# Reshaping a minibinder for gamma-glutamylcyclotransferase

The target is gamma-glutamylcyclotransferase from the Bacteroidota/Chlorobiota group.

Target sequence: MTPDLLFVYGSLRPADGHPMGRWLHTHARLLGPARTRGRLYDLGAYPGLIPAPDADREAAWVHGEVFRLPDPDRLLPRLDAYEGCGPQDHPPYLFERHPQPVVLADGARVTAWVYRYNRPVAGAPLIPSGDWLDRR

Starting binder: MPLSPEKEEIIREVKFQFIQRADEEDSERAAEEFAELMPHLSELAHDLGGMSLEEMKEMLEELMAEYQ

Computed backbone of the complex, before any changes:
């Protein structure tokens, strides 16, 4: 089963204003606010989500939005290329796309694609809020 | 040697230009140009560890001129 949902937490979020986020909003339907388990790091130009360890049941939440992708087979390859995990990229990839549980604002639990950061975060500040738009 | 996030963002901005072209123009031609460009960007990502942001930006502007 291939998810048709995408969770975004950084540059692709509608309120961020990045052109690629606007492109996504043109081609996909915003379902609303959401959160997923993980740690969020401030990499300067964009954030990176690192998976929380399975043993940490109190893992931090990362805040974002979920989009429905009406044509995942056409949209995901473009998103993969943009995020540095497409067919023309080489390991170690910049991000990697994984299916992951996400909780919508109404409490519904869904599986969505998440681009997890795949490079070291040593030296980068943790964003304690888990929210790129509230990273002070 | 991995690129800094600032350099990776510049590459992502270049990638976005081709993604946008694929939607607004001849999508087959844009896809072919995208496939030709992506190996160069991947190689640049591996080779550019010591280059300044300004030098990288200039090089990418020259490369992009070939893929109008």
């Amino acid at each position: 089963m291939t998810p048709d949902l995408l969770f975004v937490y950084g540059s692709l979020r509608p309120a961020d204003g990045h052109p690629m986020g606007r492109w996504l909003h043109t081609h996909a339907r915003l379902l609303g606010p959401a959160r997923t388990r993980g740690r969020l790091y401030d990499l300067g130009a964009y954030p990176g989500l690192i998976p929380a360890p399975d043993a940490d049941r109190e893992a931090a939440w990362v805040h974002g939005e979920v989009f429905r992708l009406p044509d995942p087979d056409r949209l995901l390859p473009r998103l993969d290329a943009y995020e540095g995990c497409g067919p023309q990229d080489h390991p170690p990839y910049l991000f990697e796309r994984h299916p992951q549980p996400v909780v919508l604002a109404d409490g519904a639990r869904v599986t969505a694609w998440v681009y997890r950061y795949n490079r070291p975060v040593a030296g980068a500040p943790l964003i304690p809020s888990g929210d790129w738009l509230d990273r002070r | 040697m991995p690129l800094s996030p600032e350099k990776e963002e510049i590459i992502r901005e270049v990638k976005f230009q081709f993604i946008q072209r694929a939607d607004e123009e001849d999508s087959e031609r844009a896809a072919e140009e995208f496939a030709e460009l992506m190996p160069h960007l991947s190689e640049l990502a591996h080779d550019l560890g010591g280059m300044s942001l300004e030098e990288m930006k200039e090089m990418l502007e020259e490369l992009m001129a070939e893929y109008q």

Every structure and binding effect here comes from computation, not from measurement.

## Lys15Val + Phe34Trp

Does this pair make the binder stick better? No, predicted binding is far worse, and the candidate has no reliable placement. Binder Lys15 forms a salt bridge with target Asp89 and a hydrogen bond to the Ala81 backbone, both beyond valine's side chain. Tryptophan also adds bulk where binder Phe34 meets Ala81.

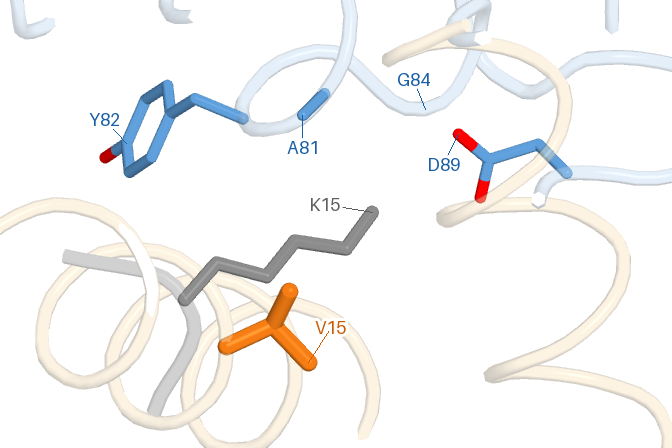
Lys15Val, overlaid on the earlier pose near target Ala81, Tyr82 and Asp89, with the old side chain gray, the new orange and the target blue. In every panel, a dashed line is a polar contact in that particular model; only those that persist from model to model count as bonds in the text.

## Lys15Asn + His46Tyr

Good idea or bad idea? Bad, as modelled: binding drops and the pose is uncertain. Binder His46 has no steady contact to lose, so suspicion falls on Lys15. Asparagine can hydrogen-bond, but lacks the reach and charge that suit target Asp89.

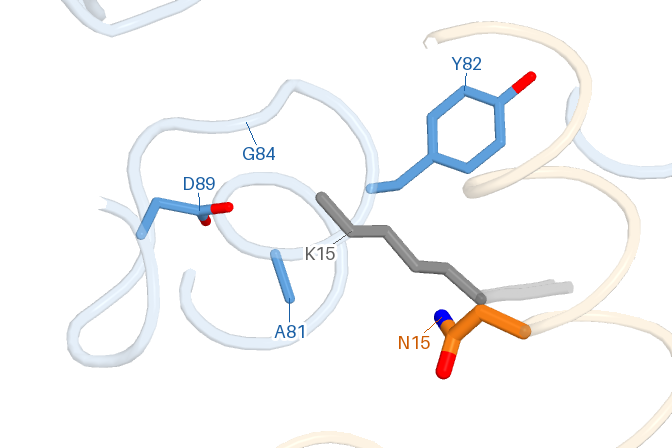
Lys15Asn, overlaid on the earlier pose near target Ala81, Tyr82 and Asp89.

## Arg12Glu + Phe34Ile + Ala35Ser

Are these replacements likely to reinforce the interaction? No, they likely undermine it badly, leaving no dependable pose. Binder Arg12 lies against target Tyr46 and Tyr82 and pairs with Glu83, which glutamate would probably repel. The other two alter binder contacts with target Ala81 and, marginally, Gln88.

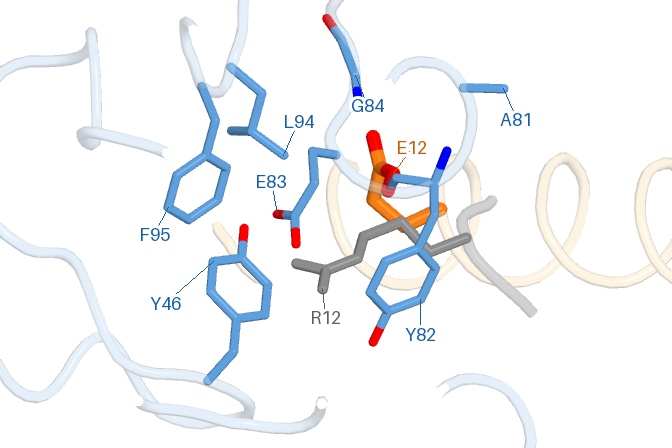
Arg12Glu, with target Tyr46, Tyr82 and Glu83.

## Pro2Tyr + Glu13Asp

What does this pair do to the interaction? It is predicted to tighten it, and this candidate becomes the working design. Binder Pro2 only grazes target Arg119, whereas tyrosine rests against Pro92, Arg119 and Pro120, flat surfaces that suit an aromatic ring. Binder Asp13 adds a faint contact with target His18, so the credit may be shared.

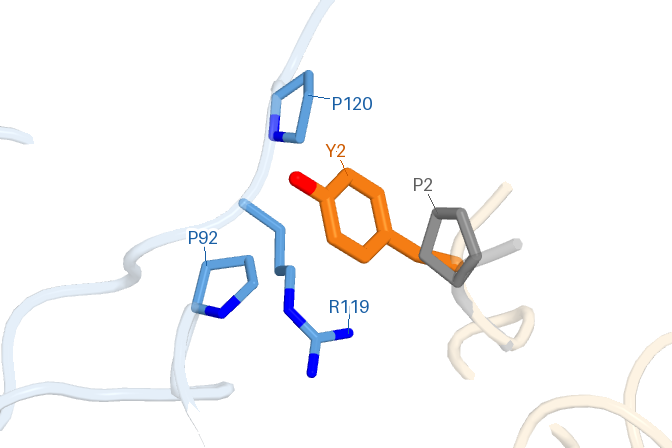
Pro2Tyr, with target Pro92, Arg119 and Pro120.

## Glu6Trp + Met38Tyr

Does this weaken or strengthen the grip? It weakens the predicted grip sharply, and the placement becomes unreliable. Binder Glu6 skims target Leu43 and Ala45, while binder Met38 leans on target Gln88. Large, stiff rings may fit poorly where flexible chains sat.

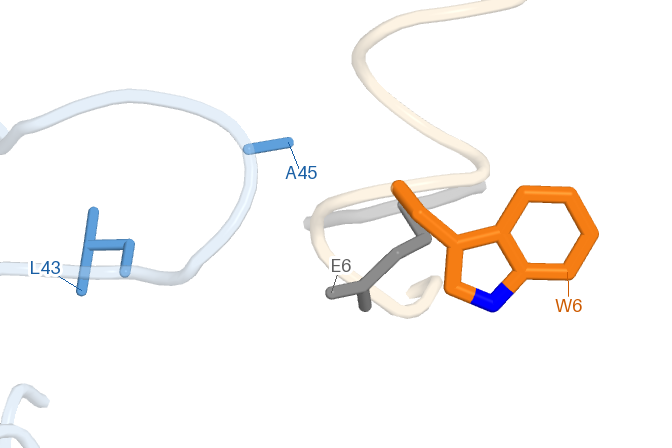
Glu6Trp, with target Leu43 and Ala45.

## Glu6Lys + Lys15Gln + Ile19Ser

Do these affect binding? They seem to: computed binding is much weaker, with no trustworthy pose. Glutamine cannot keep binder Lys15's salt bridge, and serine removes most of the greasy surface that binder Ile19 presents to target Met20, Trp23 and Arg78. The charge reversal at the binder's peripheral position 6 may contribute too.

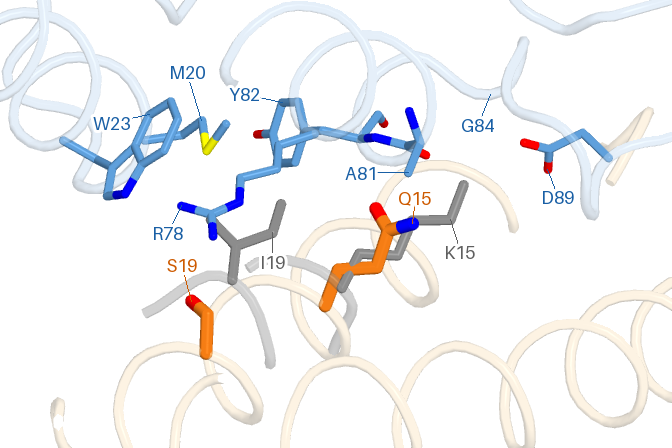
Lys15Gln and Ile19Ser, overlaid on the earlier pose near target Met20, Trp23, Arg78 and Asp89.

## Ala22Val + Ala31Glu

Does the binder stick better with these? Yes, predicted binding improves, and both join the working design. Binder position 31, on the second helix, goes from no steady contact to a salt bridge with target Arg78. That is the likelier explanation, since binder Val22 only brushes Arg78, as alanine did.

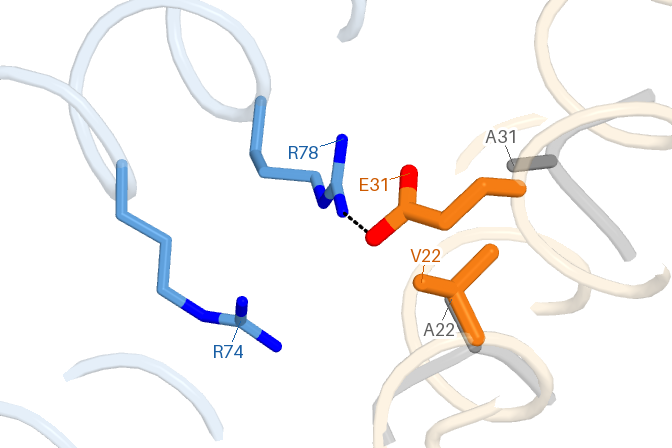
Ala31Glu and Ala22Val, with target Arg74 and Arg78.

## Tyr2Arg + Ile19Val

Is this pair a good idea? No, predicted affinity falls steeply and the pose is unresolved. Arginine replaces the binder's ring with a positive charge beside target Arg119. Valine, one carbon smaller than isoleucine, may underfill the space by target Met20 and Trp23. Either could be responsible.

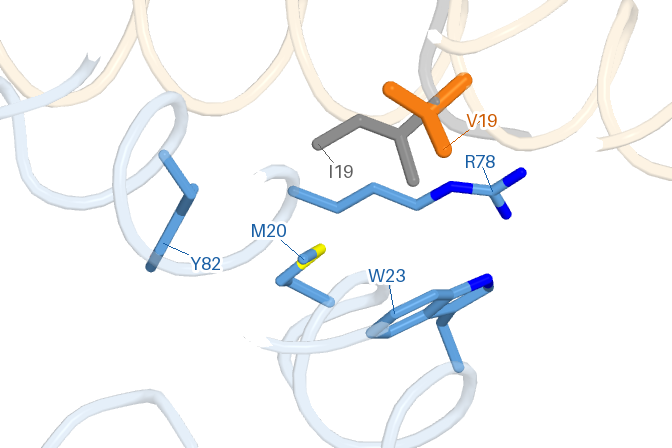
Ile19Val, with target Met20, Trp23, Arg78 and Tyr82.

## Glu8Ile + Asp13Asn

Is the interaction likely to be reinforced? No, it is likely much undermined, with no convincing placement. Binder Glu8 lies along target Tyr46 and Leu94 and pairs with Arg119; isoleucine offers carbon but no charge. Binder Asp13, which hydrogen-bonds to target His18 in the working design, loses its charge as well.

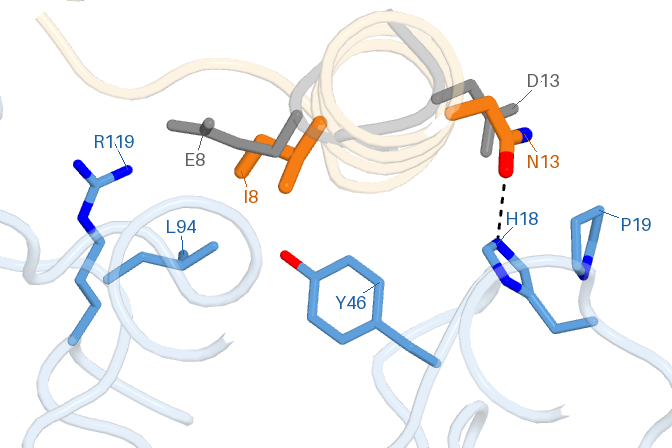
Glu8Ile and Asp13Asn, with target His18, Tyr46, Leu94 and Arg119.

## Ser42Ala + His46Lys

What do these do to the interaction? They tighten it in the model, and both are kept. The contacts do not explain why: binder position 42 trades a hydrogen bond to the target's Gln88 backbone for glancing contacts with Gln88 and His90, and binder position 46 still has no steady partner. Alanine's preference for helices might help.

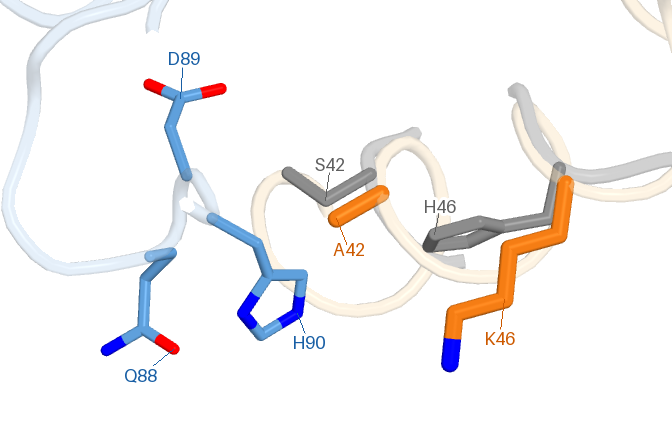
Ser42Ala and His46Lys, with target Gln88, Asp89 and His90.

## Tyr2Ile + Pro5Trp + Glu9Met

Is the grip weaker or stronger? Far weaker, by prediction, and the pose is in doubt. The binder loses its ring at position 2, and tryptophan may crowd target Leu43 and Tyr46, where compact Pro5 fits. Methionine also cannot reproduce binder Glu9's hydrogen bond to target His18.

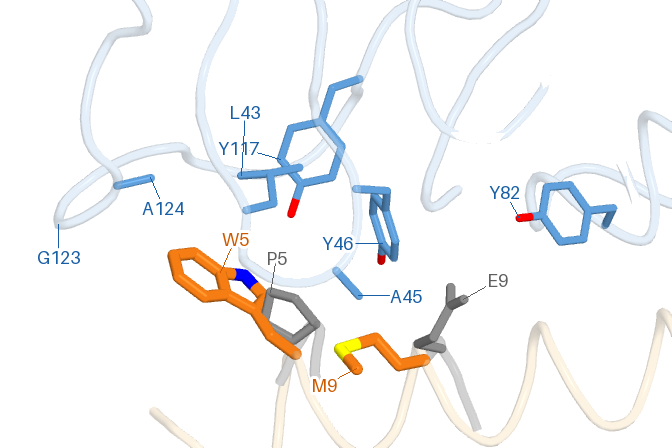
Glu9Met and Pro5Trp, with target Leu43, Ala45, Tyr46 and Tyr82.

## Tyr2Phe + Asp13Phe + Val22Ile

Does this trio affect binding? Apparently so: modelled binding weakens. Binder Phe2 keeps tyrosine's partners, and Ile22 still just skims target Arg78. Binder Phe13 loses aspartate's light contact with target His18, while binder Asp23 gains a salt bridge to Arg78. These small shifts do not clearly explain the decline.

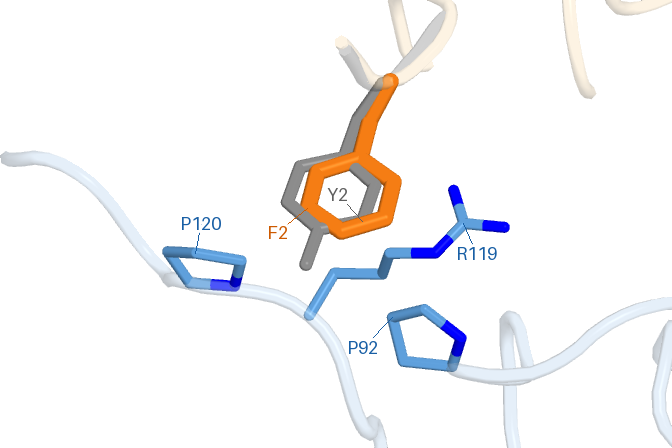
Tyr2Phe, with target Pro92, Arg119 and Pro120.

## Glu9Gln + Met38Leu + Met51Lys

Do these help the binder stick? Yes, predicted binding improves, and all three enter the working design. Binder Gln9 stays against target Tyr46 and hydrogen-bonds to Tyr82 instead of His18, which bonds to binder Asp13. Binder Leu38 touches target Ala81 as well as Gln88, and binder Lys51 has no steady partner.

There are losses too: binder Arg12's hydrogen bond to target Tyr82, and binder Asp23's links to target Trp23 and Arg74. No single replacement can claim the gain.

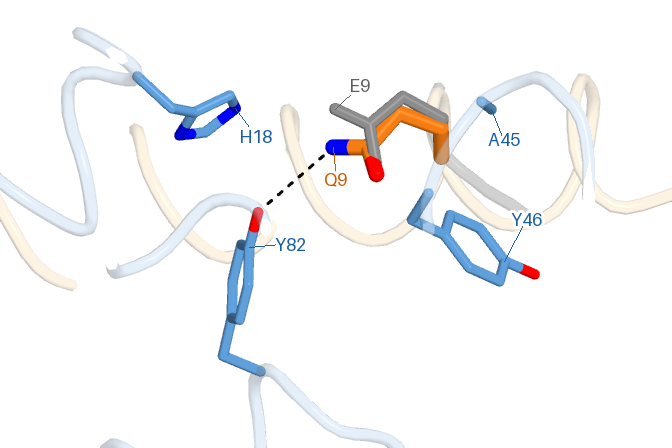
Glu9Gln, with target His18, Ala45, Tyr46 and Tyr82.

## Met1Gln + Leu48Phe + Met64Arg

Good idea or bad? Good: computed affinity rises, and all three are carried forward. None of these binder positions steadily touches the target, before or after. Binder Asp23 regains its hydrogen bond to target Trp23, but any effect of the replacements is presumably indirect.

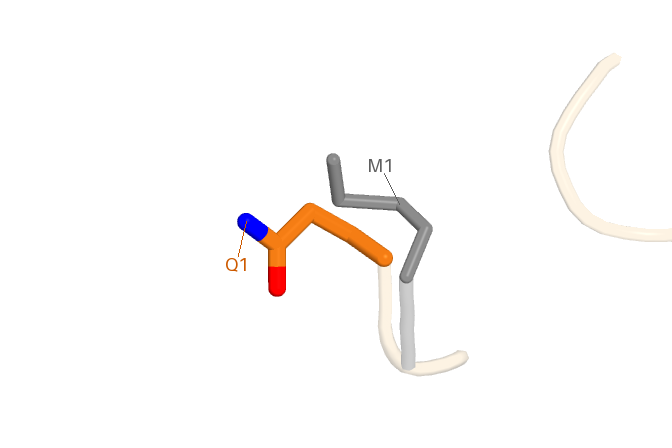
Met1Gln, with no target residue close enough to draw.

## Glu8Tyr + Gln9Tyr + Asp23Ser

Are these likely to reinforce the interaction? No, they likely erode it severely, leaving no credible pose. Tyrosines displace binder Glu8's salt bridge to target Arg119 and the slimmer Gln9, which now bonds to both target His18 and Tyr82. Serine may be too short for binder Asp23's hydrogen bonds to target Trp23 and His27.

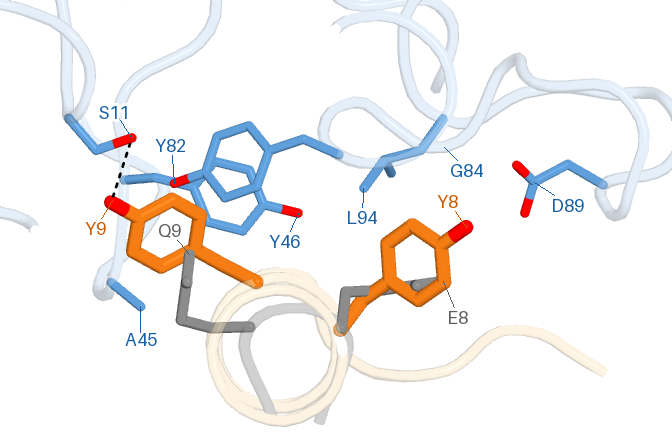
Gln9Tyr and Glu8Tyr, with target Ala45, Tyr46, Tyr82 and Leu94.

## Glu8Ile + Arg12Val

What does this pair do to the interaction? It is predicted to loosen it greatly, and the placement is again uncertain. Short, branched hydrophobic side chains cannot maintain the salt bridges from binder Glu8 and Arg12 to target Arg119 and Glu83, and may cover target Tyr46 less well.

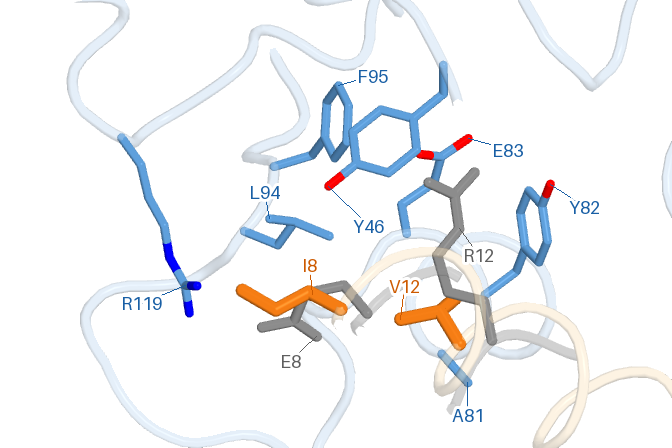
Arg12Val and Glu8Ile, with target Tyr46, Tyr82, Glu83 and Arg119.

## What this target wants

The best design is the working design completed by Met1Gln + Leu48Phe + Met64Arg. It has a confidently modelled interface and far better predicted binding than the start.

Final binder: QYLSPEKEQIIRDVKFQFIQRVDEEDSERAEEEFAELLPHLAELAKDFGGKSLEEMKEMLEELRAEYQ

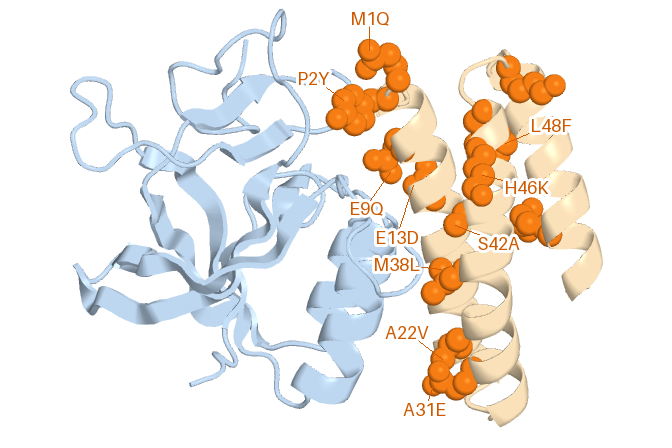
The final complex, target pale blue and binder pale orange, with side chains that differ from the start as orange spheres.

The predictions favor keeping the charged residues on the binder's first helix: Glu8 for target Arg119, Arg12 for Glu83 and Lys15 for Asp89. Hydrophobic binder Phe16 and Ile19 cover target Met20 and Trp23, and compact Pro5 fits against Leu43 and Tyr46. Polar binder Gln9, Asp13 and Asp23 supply hydrogen bonds to target His18, Tyr82, Trp23 and His27.

Around that helix, the models favor binder Tyr2 against target Pro92, Arg119 and Pro120, acidic Glu31 facing Arg78, and medium-sized Leu38 alongside Pro39 at Gln88.

They disfavor removing or reversing the salt-bridging charges, shrinking binder Ile19, and putting bulky rings at binder positions 5, 6, 8, 9 or 38. Since every candidate combines replacements, each single-position preference remains an inference.